User: The target is a MULE transposase domain-containing protein from Plectus sambesii: MNFLLHNSGVDDENRVLMFGTTNSVASLSRSAKIHADGTFRITPAPFKQFYVLHYEENNKLYPGVFVLLPGKTKRLYDKMLQTLQTFCRYEVMSVVTDFEFQAIQSFGDVFGVPVEGCYFHFAQAIMKNA

The starting design is a nanobody: QVQLQESGGGLVQAGGSLRLSCAASGSTSSILIMGWYRQAPGKEREFVAAIIDGGIAMYADSVKGRFTISRDNAKNTVYLQMNSLKPEDTAVYYCAVWLYYDLDRLYWGQGTQVTVSS

Predicted structure:
């Protein structure tokens, strides 16, 4: 079983990669609420962020898919979400994301559901003193 | 060019615990994701767990709640704490990494044997 779920291609200037398991993506697709944010880790060029979509089970969040993105534009978020829709039908009723305008717009446009912004600092790794 | 060295495998009774380690050396700044796969005799390698450098981890359903993956970024080392081991966990466990410049290809260690007796 391959953890790499999707690769838009090494020659794609707007390259998108997705990592997860069949079961984690299925759980994501069934979740009424999706939580999504980008990590504050430095990602190597040409990529700018690891974006994580979480599903909710029993009031806990679990990662459903890791997405490697070359930027933070609405077009890239649209591409990410449209690609995810090719895998499964999503039962999402609402989304919580970090307070990033392009992501909020993309989730709203592509999934057609209410989206809440949530401020979350990427200080977790620093605070853990790993 | 990354080298991976697994350790910590062995023989353990059912219900027991083991901790696997995998140290990466060489071009370790290229490592994006670290993880573990396993291969039982006569079966294909299967995904066990993976972790990104932010500490977020994913698990195969068969090991959720029993196994914990962790990462020490300063040492470029990934760990797999395996609790409540079952005979069906018997396999060769392989450390795996995804490198940002070659994400289509998985890089493997040589593996460490884990044997769980009844």
């Amino acid at each position: 079983m391959n953890f790499l779920l999707h690769n838009s291609g090494v020659d794609d200037e707007n390259r998108v990669l997705m990592f997860g398991t069949t079961n984690s993506v299925a759980s994501l697709s069934r979740s009424a609420k999706i939580h999504a944010d980008g990590t504050f880790r430095i990602t190597p060029a040409p990529f700018k962020q690891f974006y994580v979509l979480h599903y909710e089970e029993n009031n806990k969040l679990y990662p459903g898919v890791f997405v490697l993105l070359p930027g933070k534009t609405k077009r890239l978020y649209d591409k990410m979400l449209q690609t995810l829709q090719t895998f499964c039908r999503y039962e999402v009723m609402s989304v919580v994301t970090d307070f990033e305008f392009q992501a909020i717009q993309s989730f709203g446009d592509v999934f057609g559901v209410p989206v809440e912004g949530c401020y979350f600092h990427f200080a977790q790794a620093i605070m853990k003193n790993a | 060019q990354v080298q991976l060295q697994e350790s910590g495998g062995g023989l353990v009774q059912a219900g027991g615990s083991l901790r696997l380690s995998c140290a990466a050396s060489g071009s370790t700044s290229s490592i994006l994701i670290m993880g573990w796969y396993r291969q039982a005799p006569g079966k294909e390698r299967e995904f066990v767990a993976a972790i990104i450098d932010g500490g977020i981890a994913m698990y195969a359903d068969s090991v959720k709640g029993r196994f914990t993956i962790s990462r020490d970024n300063a040492k470029n080392t990934v760990y797999l704490q395996m609790n409540s081991l079952k005979p069906e966990d018997t396999a060769v466990y392989y450390c795996a990494v995804w490198l940002y410049y070659d994400l289509d290809r998985l890089y493997w260690g040589q593996g460490t044997q884990v044997t769980v007796s009844s």

How does it sit on the target?

Model: All structures and outcomes here are computational estimates, not measurements. Residues are numbered sequentially along each chain, without an antibody scheme.

The nanobody covers a hydrophobic surface made largely of strands. Its Ile33, Phe47, Ala50, Met58 and Trp98 gather around target Phe3, while its Leu32, Ile52 and Ile56 together cover a patch including target Phe50, Phe66 and Leu68. From CDR3, Tyr100 meets target Pro44 and Leu103 meets target Leu17. Binder Asp61, Lys64 and Asp104 form hydrogen bonds with target Asn23, Tyr55 and Asn7, respectively.

User: What happens with asparagine in place of Ile33, in CDR1?

Model: The calculation strongly disfavors it relative to the parent, meaning the best design so far. Isoleucine lies against target Phe3, Phe19 and Phe50, whereas the mutant cannot be placed reliably. A polar amide probably suits this aromatic cluster poorly.

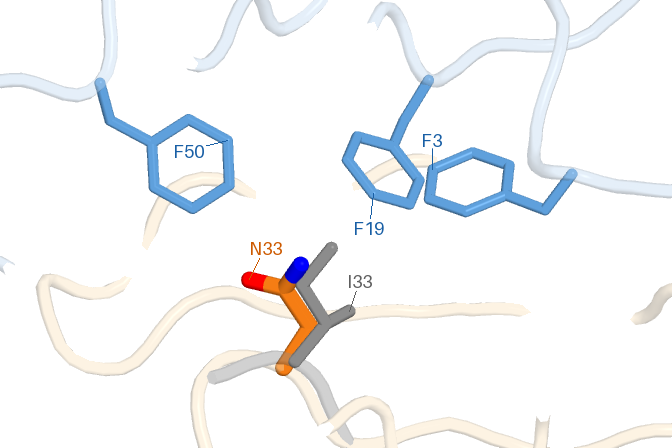
Asparagine (orange) in place of Ile33 (gray), laid onto the parent's pose, with target Phe3, Phe19 and Phe50 in blue. Only one of the repeated predictions is pictured each time, with dashes for its possible hydrogen bonds; some don't hold up in repeat predictions, and the text doesn't count them.

User: And tyrosine in place of Asp53, in CDR2?

Model: This mutant is strongly disfavored too. Aspartate only grazes target Arg41 and Ile42, yet with tyrosine no convincing binding arrangement emerges. Such light contacts do not explain the loss, though added bulk or the missing charge could matter.

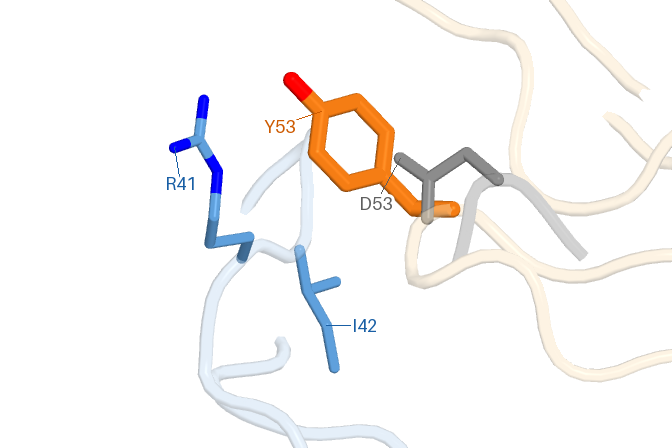
Tyrosine in place of Asp53, with target Arg41 and Ile42.

User: What about valine in place of Asp53?

Model: It is disfavored, though less severely. Valine rests against target Ile42 and Phe50, making more contact than aspartate does. That packing may not make up for removing a negative charge near target Arg41.

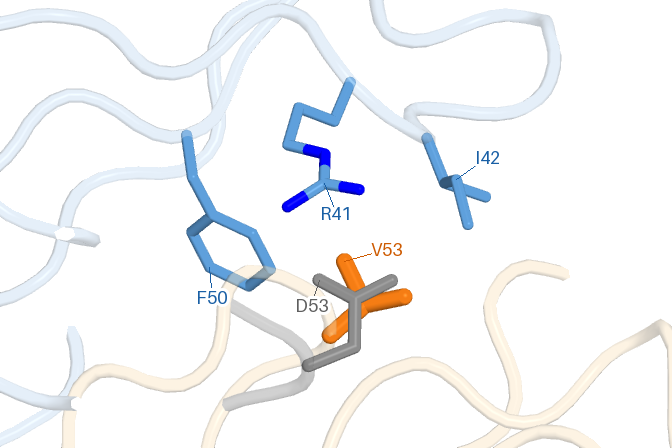
Valine in place of Asp53, with target Arg41, Ile42 and Phe50.

User: In CDR3, how does phenylalanine in place of Leu103 fare?

Model: The calculation disfavors it. The ring keeps leucine's contacts with target Leu17 and Phe47 and also reaches target Arg15. It may be more bulk than this position comfortably holds.

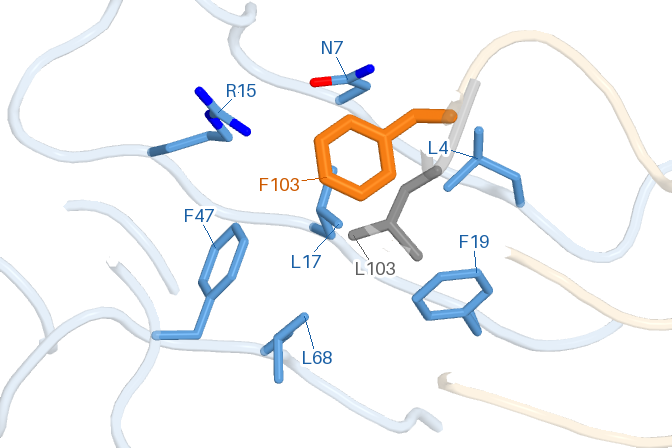
Phenylalanine in place of Leu103, with target Arg15, Leu17 and Phe47.

User: And proline in place of Leu103?

Model: Proline is favored, and this mutant becomes the parent. It stays against target Leu17 and trades target Phe47 for Leu4. Elsewhere, binder Leu32 gains target Phe19 and binder Asp104 gains target Leu4, while binder Met58 loses target Val65. A compact side chain may let the loop settle more snugly.

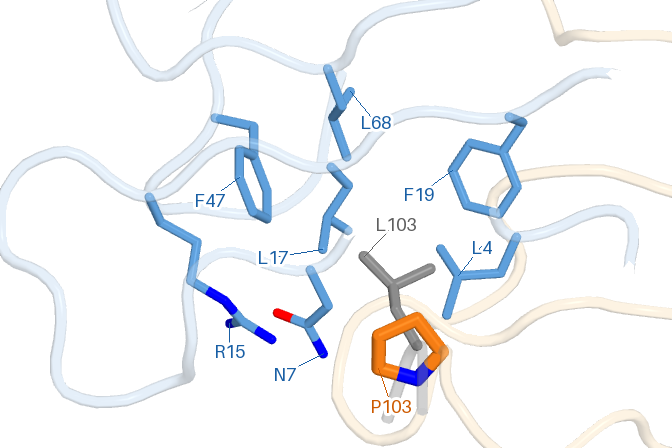
Proline in place of Leu103, with target Leu4, Leu17 and Phe47.

User: What does methionine in place of Ala50 do, in CDR2?

Model: It is heavily disfavored. Alanine's methyl group touches target Phe3, and with methionine the prediction finds no dependable placement. There is probably too little room for a long side chain.

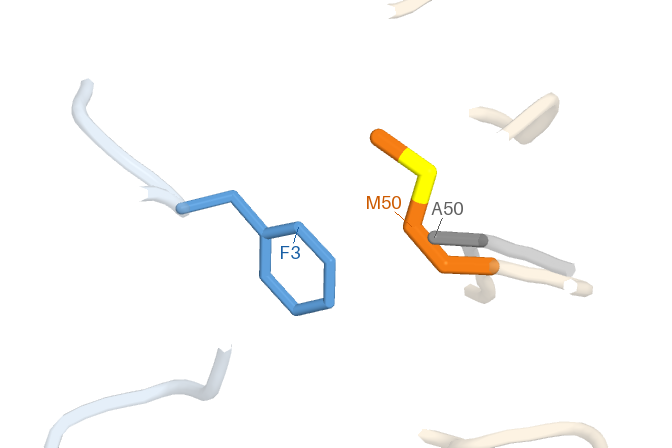
Methionine in place of Ala50, with target Phe3.

User: How about phenylalanine in place of Ile52, in the same loop?

Model: The calculation disfavors this by a wide margin. The ring retains isoleucine's contacts with target Phe50 and Phe66 and adds target Phe3 and Phe19. However, binder Leu32, Ile33 and Ile56 lose target Pro44, Phe50 and Val52, respectively. The larger residue seems to gain its contacts at its neighbors' expense.

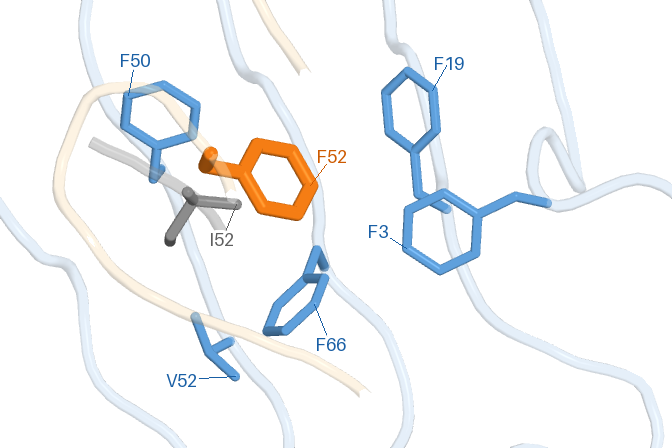
Phenylalanine in place of Ile52, with target Phe3, Phe19, Phe50 and Phe66.

User: And tryptophan in place of Met58, also in CDR2?

Model: This substitution is favored and joins Pro103 in the parent. Like methionine, tryptophan lies against target Phe3, Pro63, Gly64 and Phe66. It gives up target Gly20 but forms hydrogen bonds to the backbone of target Pro63 and Gly64. An indole offers both a broad nonpolar face and an NH donor, which plausibly suits a hydrophobic patch bordered by exposed backbone.

Nearby, binder Leu32 and Ile33 gain target Phe66, and binder Asp53 forms a salt bridge with target Arg41. Binder Leu32, Ile33 and Ile56 let go of target Pro44, Phe50 and Phe66, respectively.

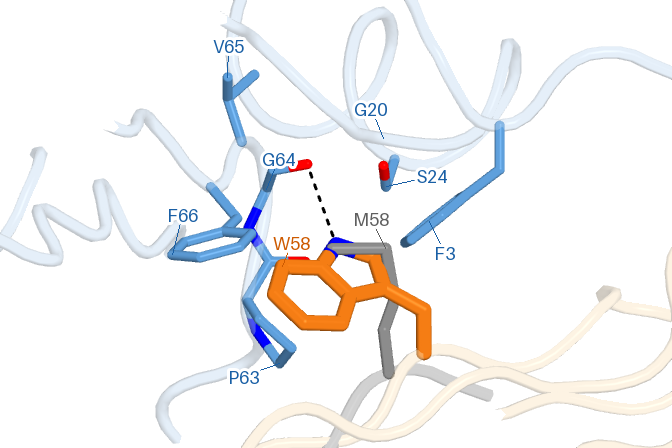
Tryptophan in place of Met58, with target Phe3, Pro63, Gly64 and Phe66.

User: What comes of threonine in place of Trp58?

Model: That mutant is strongly disfavored. Threonine still touches target Phe3 and Phe66, but loses both packing and hydrogen bonds with target Pro63 and Gly64. It appears too short to span the site.

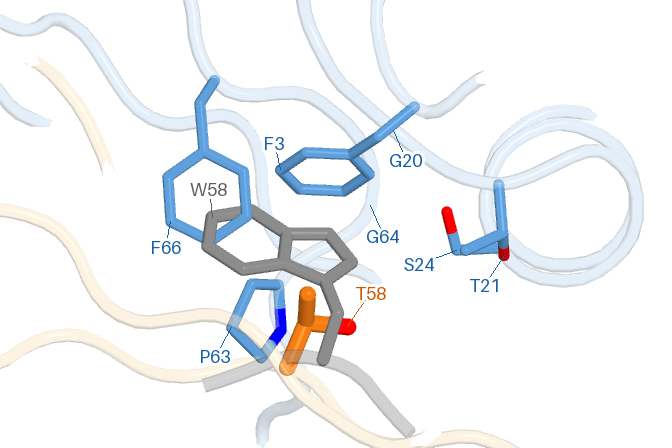
Threonine in place of Trp58, with target Phe3, Pro63, Gly64 and Phe66.

User: And glutamine in place of Trp58?

Model: The calculation strongly disfavors it as well. Glutamine keeps the hydrogen bonds to target Pro63 and Gly64 and adds others to target Ser24 and the backbone of target Thr21. Yet it no longer packs against target Pro63 and Gly64, binder Leu32 and Ile33 lose target Phe66, and binder Asp53 loses its salt bridge. Hydrogen bonding apparently cannot replace the large ring.

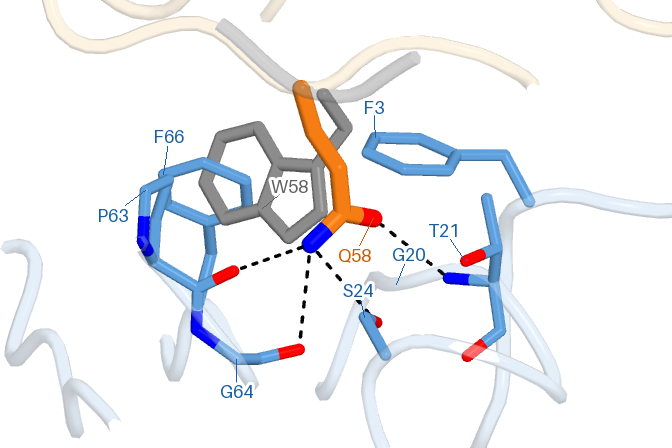
Glutamine in place of Trp58, with target Thr21, Ser24, Pro63 and Gly64.

User: Back in CDR3, what about valine in place of Pro103?

Model: It comes out about level, so the parent keeps proline. In this parent, proline rests only on target Leu17, while valine also reaches target Leu4 and Phe19. Since both fare well where leucine and phenylalanine do less well, compactness seems more important than proline's rigidity.

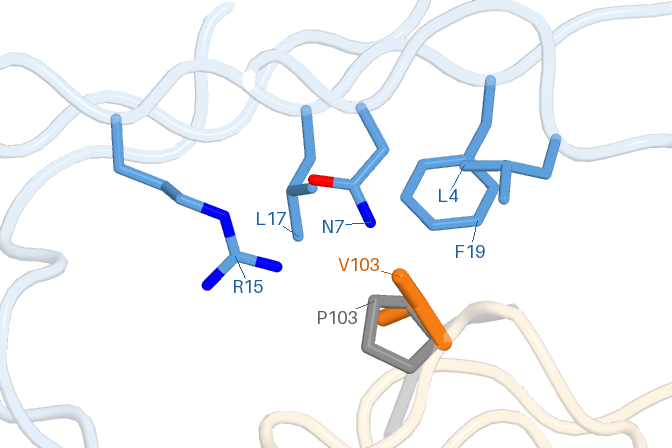
Valine in place of Pro103, with target Leu4, Leu17 and Phe19.

User: How does tyrosine in place of Ala57 do, in CDR2?

Model: It is sharply disfavored. Either residue merely brushes target Pro63, so direct contacts offer no explanation. The effect may be indirect: binder Leu32, Ile33 and Ile56 lose target Phe50, Phe66 and Val52, respectively, although binder Pro103 picks up target Leu4.

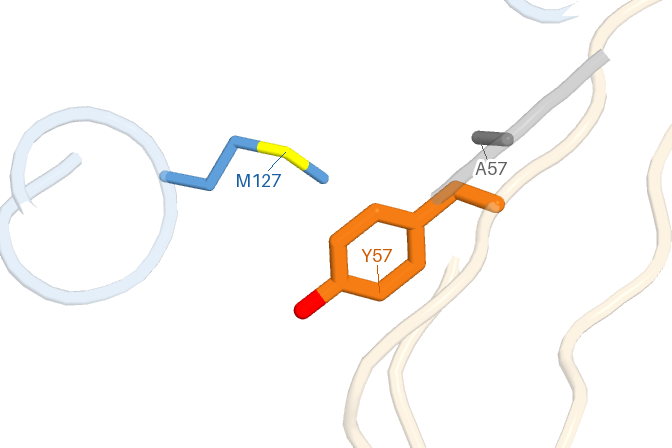
Tyrosine in place of Ala57, with target Met127.

User: And asparagine in place of Asp104, in CDR3?

Model: The calculation is essentially indifferent, and aspartate stays. Both residues form a hydrogen bond with target Asn7, which suggests that the negative charge is dispensable here.

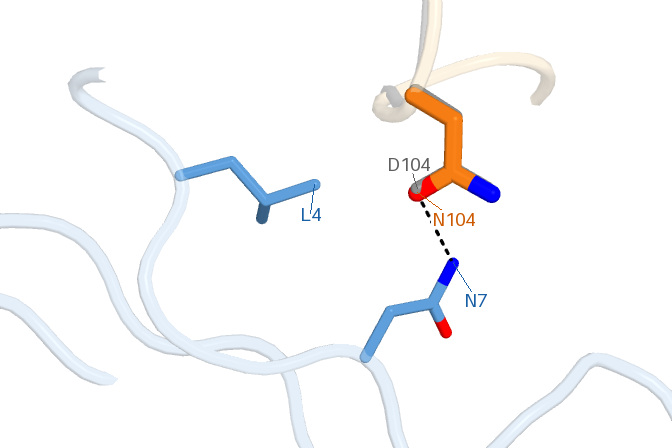
Asparagine in place of Asp104, with target Leu4 and Asn7.

User: With Trp58 now in the parent, what does methionine in place of Ala50 do?

Model: Again it is strongly disfavored. This time methionine is modelled against target Phe3, as alanine is, but binder Leu32 loses target Phe66 and binder Tyr100 loses target Thr43 and Phe50. The extra length may push the nanobody out of its close fit.

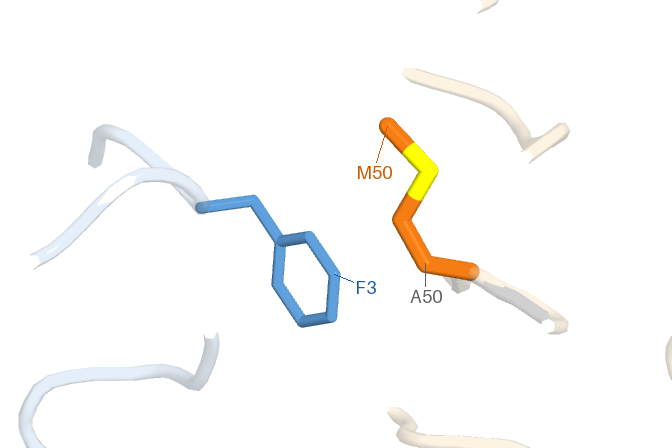
Methionine in place of Ala50, with target Phe3.

User: In CDR1, what about tryptophan in place of Ile33?

Model: The calculation disfavors it heavily. Tryptophan keeps isoleucine's contacts with target Phe3 and Phe19 but misses target Phe66. Binder Trp98 shifts from target Phe3 to Leu4, and binder Tyr100 loses target Thr43 and Phe50. Although hydrophobic, the ring is probably large enough to disturb CDR3.

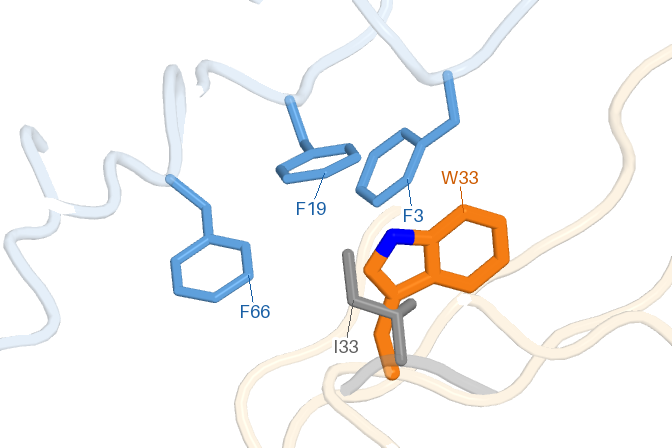
Tryptophan in place of Ile33, with target Phe3, Phe19 and Phe66.

User: And glutamate in place of Ile33?

Model: This mutant is strongly disfavored. Where isoleucine nestles among target Phe3, Phe19 and Phe66, glutamate yields no trustworthy model of the complex. Burying a charge among those rings is likely to be costly.

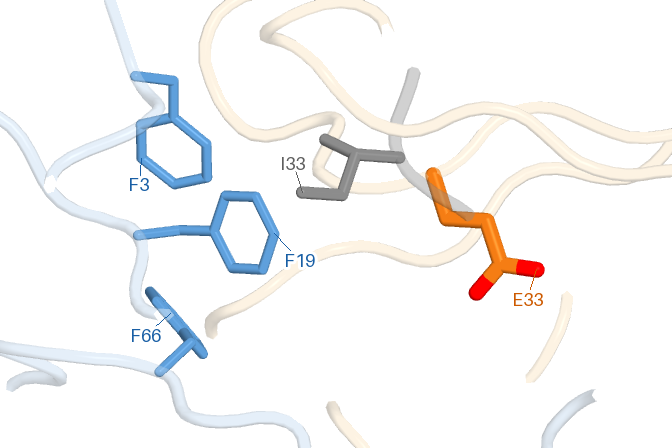
Glutamate in place of Ile33, with target Phe3, Phe19 and Phe66.

User: Which design comes out best overall?

Model: The one with proline in place of Leu103 and tryptophan in place of Met58. The calculation strongly favors it over the start, and its interface is predicted with confidence.

Its sequence is: QVQLQESGGGLVQAGGSLRLSCAASGSTSSILIMGWYRQAPGKEREFVAAIIDGGIAWYADSVKGRFTISRDNAKNTVYLQMNSLKPEDTAVYYCAVWLYYDPDRLYWGQGTQVTVSS

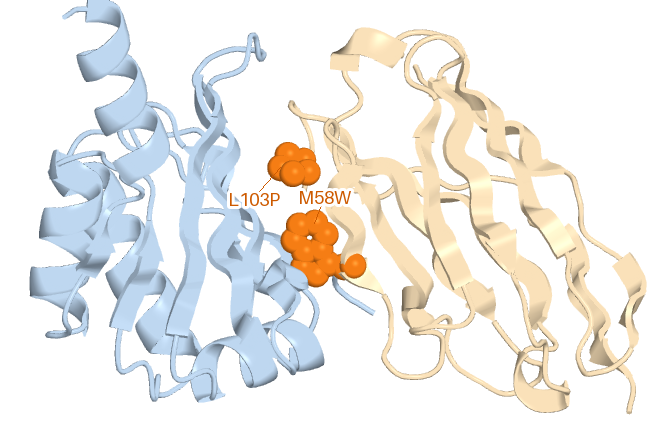
The final complex, with the target pale blue, the binder pale orange and the substituted side chains, Trp58 and Pro103, as orange spheres.

User: So what does this target want from a binder?

Model: The predictions favor closely fitted hydrophobic cover over target Phe3, Phe19, Phe50 and Phe66, supplied by binder Leu32, Ile33, Phe47, Ala50, Ile52, Trp58, Trp98 and Tyr100. Among the residues tried, they prefer medium-sized, branched isoleucine at binder positions 33 and 52, and small alanine at 50 and 57. Position 58 is where a large ring pays off, apparently by combining broad packing with hydrogen bonds to the target backbone. Position 103 does best with a compact residue, proline or valine, against target Leu17.

Among the polar contacts, the predictions favor keeping binder Asp53 near target Arg41, and accept aspartate or asparagine at binder position 104 opposite target Asn7. Binder Tyr37, Asp61 and Lys64 add modelled hydrogen bonds, though no mutant tests them.

They disfavor polar or charged residues at binder position 33, threonine or glutamine at 58, and bulkier side chains at 33, 50, 52, 53, 57 and 103. Extra contacts at one position are a poor guide to predicted binding, especially when neighboring residues lose theirs.